Substitutions in a minibinder against a DUF1795 domain-containing protein

The starting design was a helical minibinder of 74 residues, with its second and third helices and the loop between them set against a DUF1795 domain-containing protein from a Deltaproteobacteria bacterium. All structures and binding outcomes described here are computed predictions, not measurements.

Target sequence: MRHLVLLIALAGCNDPGRETAVHELGTLEYELPVGWQAQEQVSHGRRIVVWSPTNNPRNETITLVRSEPLPALAKAGASAVSHHLASAQLALAGRFSPATTFTSKHGFAGARTIGSFTPPGRRGAYARAHAVVVDGDSLLHVLYTSEHAGSSIDSFENLLDSLQRKGA

Starting binder sequence: MSSEERLERELEAVLDFIDSSGLPEEQADVIKAILKEQFRTRGELGITDEGMRKVYKAFRKEVDRLAEKRRKKQ

On binder helix 2, Val30 and Ile34 lay against helical parts of the target, while Glu37, Glu44 and Leu45 reached its strands. Binder Ile47 in the loop, with Lys54 and Val55 on helix 3, covered target Ser87, Leu90 and Ala91. Each variant was made from, and compared with, the best binder so far, called the working design.

The first variant, T41Q, replaced a helix 2 threonine that grazed target Arg46, Val65 and His141. It was predicted to impair binding greatly. The glutamine rested against His141, but binder Arg40 came near the similarly charged target Arg46, and binder Glu26 lost its salt bridge to target Lys75. The longer side chain may have shifted the helix.

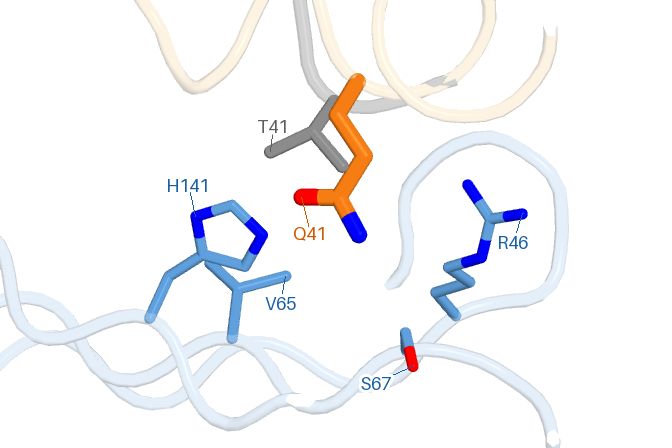
T41Q, with the old side chain in gray, the new one in orange, and target Arg46, Val65, Ser67 and His141 in blue. In every panel, a dashed line is a polar contact in that particular model; the discussion ignores those that don't recur across predictions.

K54R changed the helix 3 lysine that leaned on target Leu90. The substitution was computed to be favorable and entered the working design. Arginine hydrogen-bonded to the backbone of target Leu90 and Ala91, and binder Gln38 gained a hydrogen bond to the backbone of target Ala88. The guanidinium group probably suited the carbonyls exposed at the end of this target helix.

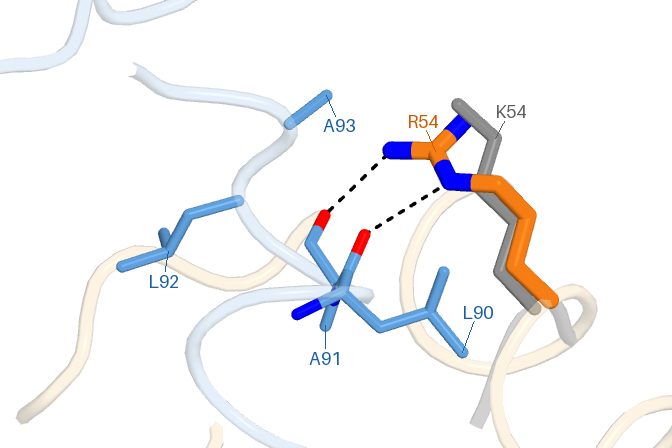
K54R beside target Leu90, Ala91, Leu92 and Ala93.

E37Y, R40E and V55L were made together. Binder Glu37 had touched target Leu70 and His84 and hydrogen-bonded to His141, binder Arg40 had a backbone hydrogen bond with target Arg46, and binder Val55 had met target Ser87 and Ala91. The modelled interaction got much weaker. Most of these contacts survived, but the new Glu40 sat near target Glu68, and binder Gln38 lost its hydrogen bonds to target Ser87 and Ala88. Charge repulsion may have contributed, although no substitution was tested alone.

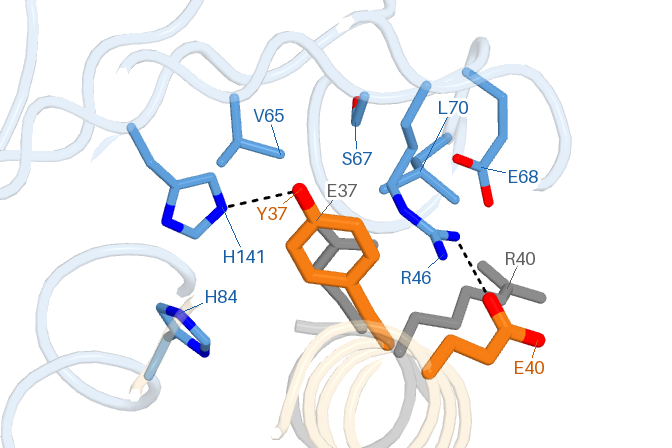
E37Y and R40E with target Arg46, Glu68, Leu70, His84 and His141.

L45I altered a leucine that contacted target His130 and Leu143 and shared a backbone hydrogen bond with target Arg128. It was computed to be strongly unfavorable, and the binder could not be placed reliably. Branching next to the backbone may fit poorly at this end of helix 2.

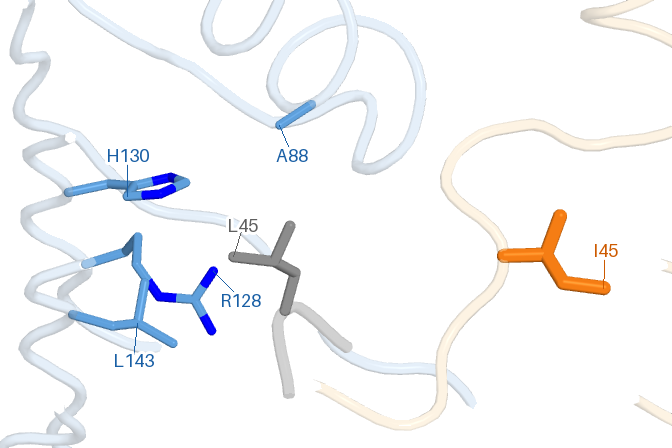
L45I superimposed on the earlier design's pose, with target Ala88, Arg128, His130 and Leu143.

D29Y put tyrosine at a helix 2 position with no persistent target contact. It was predicted to impair binding. The ring reached target Ala72, while binder Ile47 lost contact with target Leu92, so the added packing may have come at a cost elsewhere.

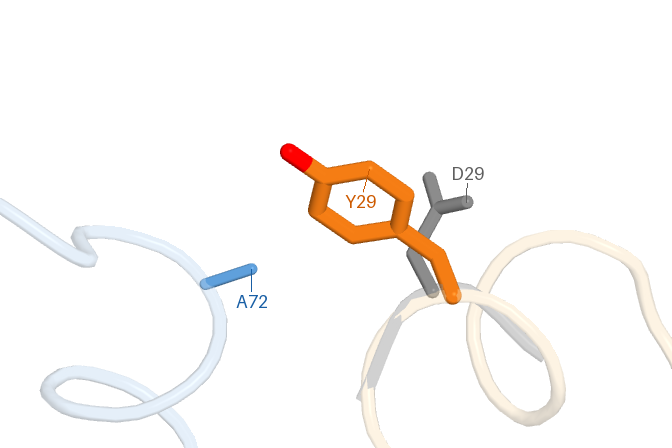
D29Y near target Ala72.

F59Y added a hydroxyl to a helix 3 phenylalanine lying against target Ser87. The modelled interaction became far weaker. Tyrosine hydrogen-bonded to that serine, but binder Gln38 switched its backbone partner from target Ala88 to His84, and binder Ile34 and Thr41 lost some packing. Accommodating the hydroxyl probably disturbed these contacts.

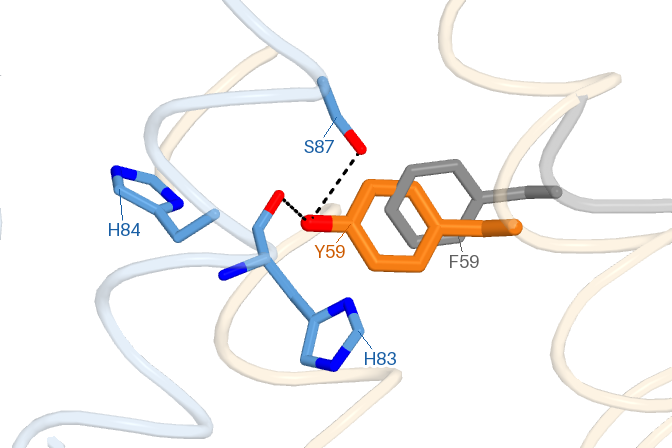
F59Y with target His83, His84 and Ser87.

G46T gave a side chain to the loop glycine, which only brushed target Leu92. It was predicted to impair binding severely, and no dependable bound arrangement emerged. The turn may need the small size or backbone freedom of glycine.

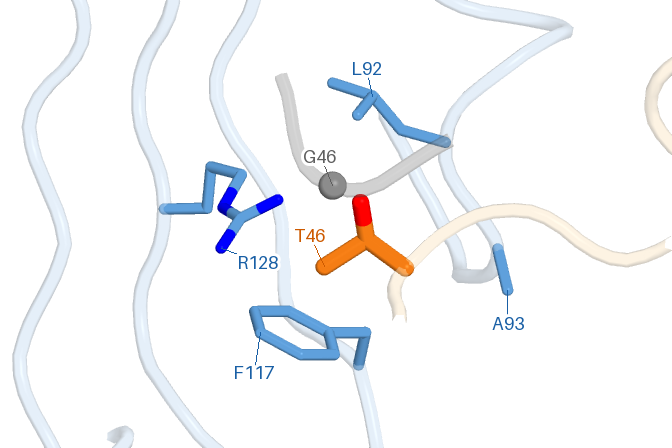
G46T with target Leu92, Ala93, Phe117 and Arg128.

The next variant combined I34V, L45I and R54A. Binder Ile34 had nestled among target Leu73, Ala80, His83 and His84, while binder Leu45 held its strand contacts and Arg54 its hydrogen bonds to the target backbone. The set was computed to be highly unfavorable, leaving the binder's placement uncertain. L45I alone had done the same, so the effect of shortening the other side chains remained unknown.

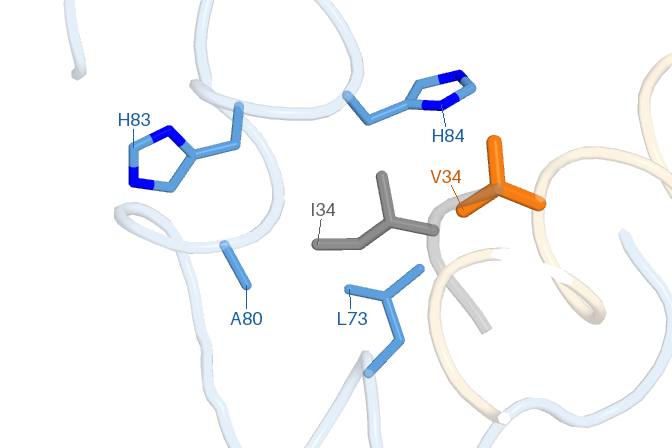
I34V overlaid on the earlier design's pose, with target Leu73, Ala80, His83 and His84.

G46I replaced the loop glycine beside target Leu92 with isoleucine. The modelled interaction weakened sharply. Isoleucine reached target Phe117, but target Arg46 exchanged its salt bridge with binder Glu44 for one with Glu37, and binder Ile34 parted from target His83. As with threonine, a branched side chain may have distorted the turn.

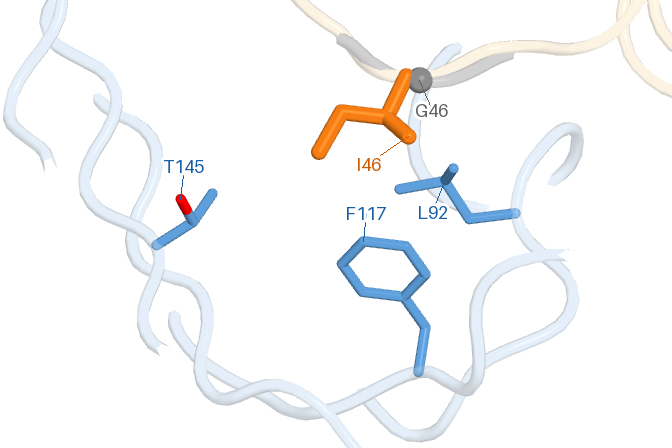
G46I with target Leu92, Phe117 and Thr145.

Q38L changed a helix 2 glutamine that lay against target His84, Ser87 and Ala88 and hydrogen-bonded to Ser87 and the Ala88 backbone. It was predicted to improve binding and was carried forward. Leucine kept the packing without those hydrogen bonds, and binder Ile34 gained a backbone hydrogen bond with target His84. A nonpolar side chain probably cost less to bury here than an amide.

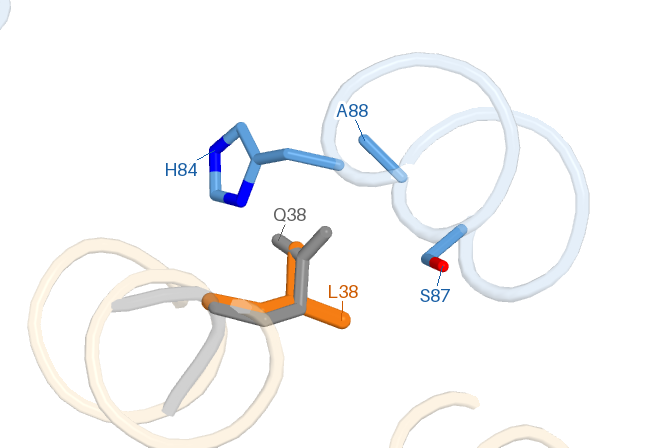
Q38L against target His84, Ser87 and Ala88.

I34F, E44R and I47N came as a set. Binder Ile34 had contacted target Leu73, His83 and His84, binder Glu44 had paired with target Arg46 while touching Ile48 and Val65, and binder Ile47 had covered target Ala91 and Leu92. The variant was computed to be very unfavorable. The phenylalanine reached target Leu85 and Leu139, the arginine traded the salt bridge for a hydrogen bond to target Gln41, and the asparagine only skimmed target Leu92. Binder Leu38 also lost packing. Crowding, charge reversal or lost nonpolar contact could each have contributed.

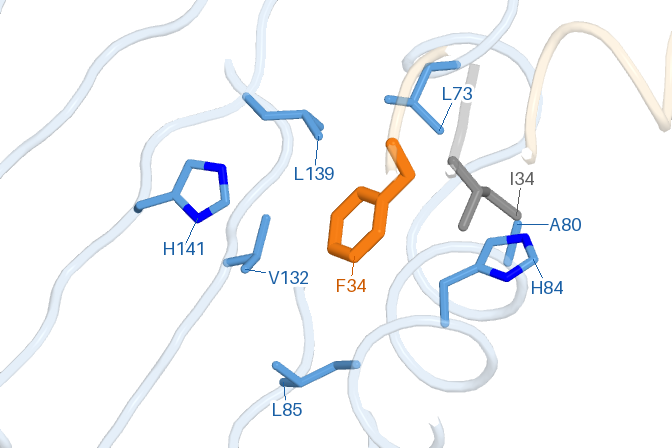
I34F among target Leu73, His84, Leu85 and Leu139.

V55I enlarged a helix 3 valine seated on target Ser87, Leu90 and Ala91. The modelled interaction got weaker. Isoleucine no longer touched Leu90, and binder Ile34, Glu37 and Ile47 also lost contacts, suggesting little room for extra bulk.

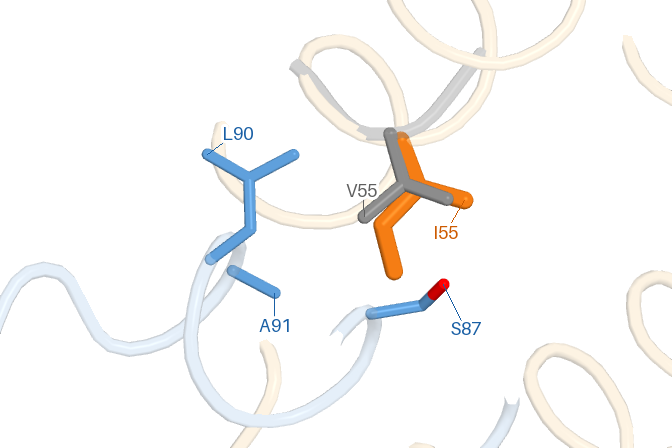
V55I with target Ser87, Leu90 and Ala91.

E44I, R60Y and K73S replaced the glutamate paired with target Arg46 and two helix 3 residues that had no lasting target contact. Together they were predicted to improve binding, and all joined the working design. Binder Ile44 kept the packing against target Ile48 and Val65. Target Arg46 now formed a salt bridge with binder Glu37 and a hydrogen bond with binder Thr41, although it lost its backbone hydrogen bond with binder Arg40 and lay near that residue's positive charge. Isoleucine plausibly suited the nonpolar strand surface, but its contribution was not isolated.

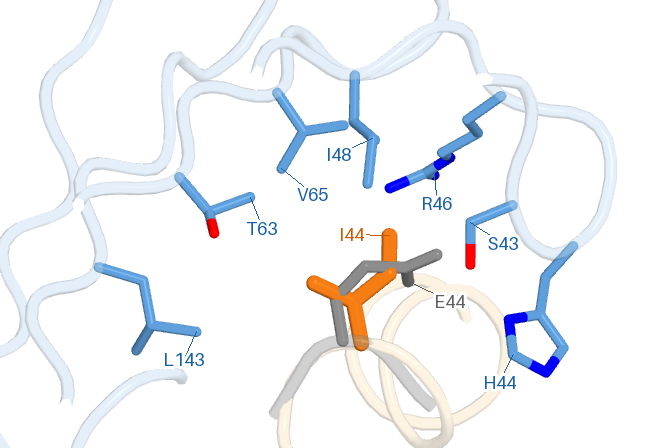
E44I with target Arg46, Ile48, Thr63, Val65 and Leu143.

L38S, I47L and V55H altered binder residues that together covered target His84, Ser87, Ala88 and Leu90 through Leu92. The combination was predicted to impair binding markedly. The serine hydrogen-bonded to target His84 but lost the former packing, the histidine hydrogen-bonded to target Ser87, and the new leucine kept the loop's contacts. The polar bonds may not have repaid the lost nonpolar fit, though the individual effects could not be separated.

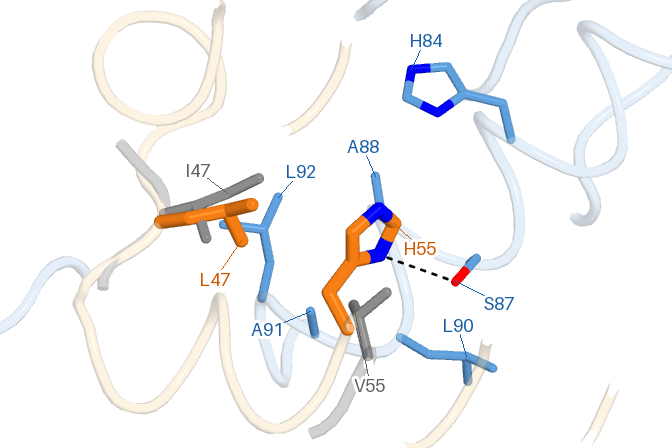
V55H and I47L with target Ser87, Ala88, Ala91 and Leu92.

R6K, M52L and R54K changed two binder residues without stable target contacts and the arginine bonded to the backbone of target Leu90 and Ala91. Predicted binding was essentially unchanged, and the working design was retained. Binder Leu52 grazed target Ala91, and Lys54 touched target Leu90 without the hydrogen bonds. The contacts did not explain why reversing K54R had no evident cost, although the accompanying substitutions may have compensated.

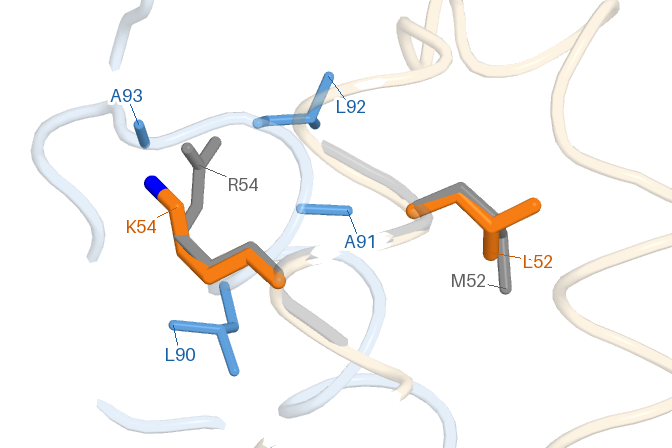
R54K and M52L near target Leu90, Ala91, Leu92 and Ala93.

The best design overall carried Q38L, E44I, K54R, R60Y and K73S. Its interface was modelled with confidence, and it was predicted to bind far better than the starting design.

Final binder sequence: MSSEERLERELEAVLDFIDSSGLPEEQADVIKAILKELFRTRGILGITDEGMRRVYKAFYKEVDRLAEKRRKSQ

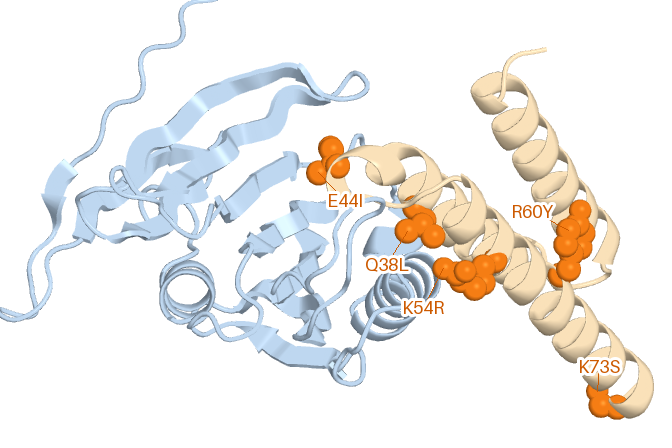
The final complex, with the target in pale blue, the binder in pale orange and side chains that differ from the start as orange spheres.

For this target, the predictions favor closely fitting aliphatic side chains: binder Val30, Ile34, Leu38, Ile47 and Val55 against the target's helices, and binder Ile44 and Leu45 against its strands. The favored polar groups have specific partners, with binder Glu37 and Thr41 engaging target Arg46, and binder Arg54 bonding to the backbone of target Leu90 and Ala91, though lysine served about as well there in one combination. The predictions argue against isoleucine at binder position 45, a branched residue in place of Gly46, and the larger side chains tried at positions 29, 41, 55 and 59. Less certainly, because these changes came in groups, they disfavor an acidic residue near target Glu68, a basic one at binder position 44, and polar replacements at binder positions 38, 47 and 55.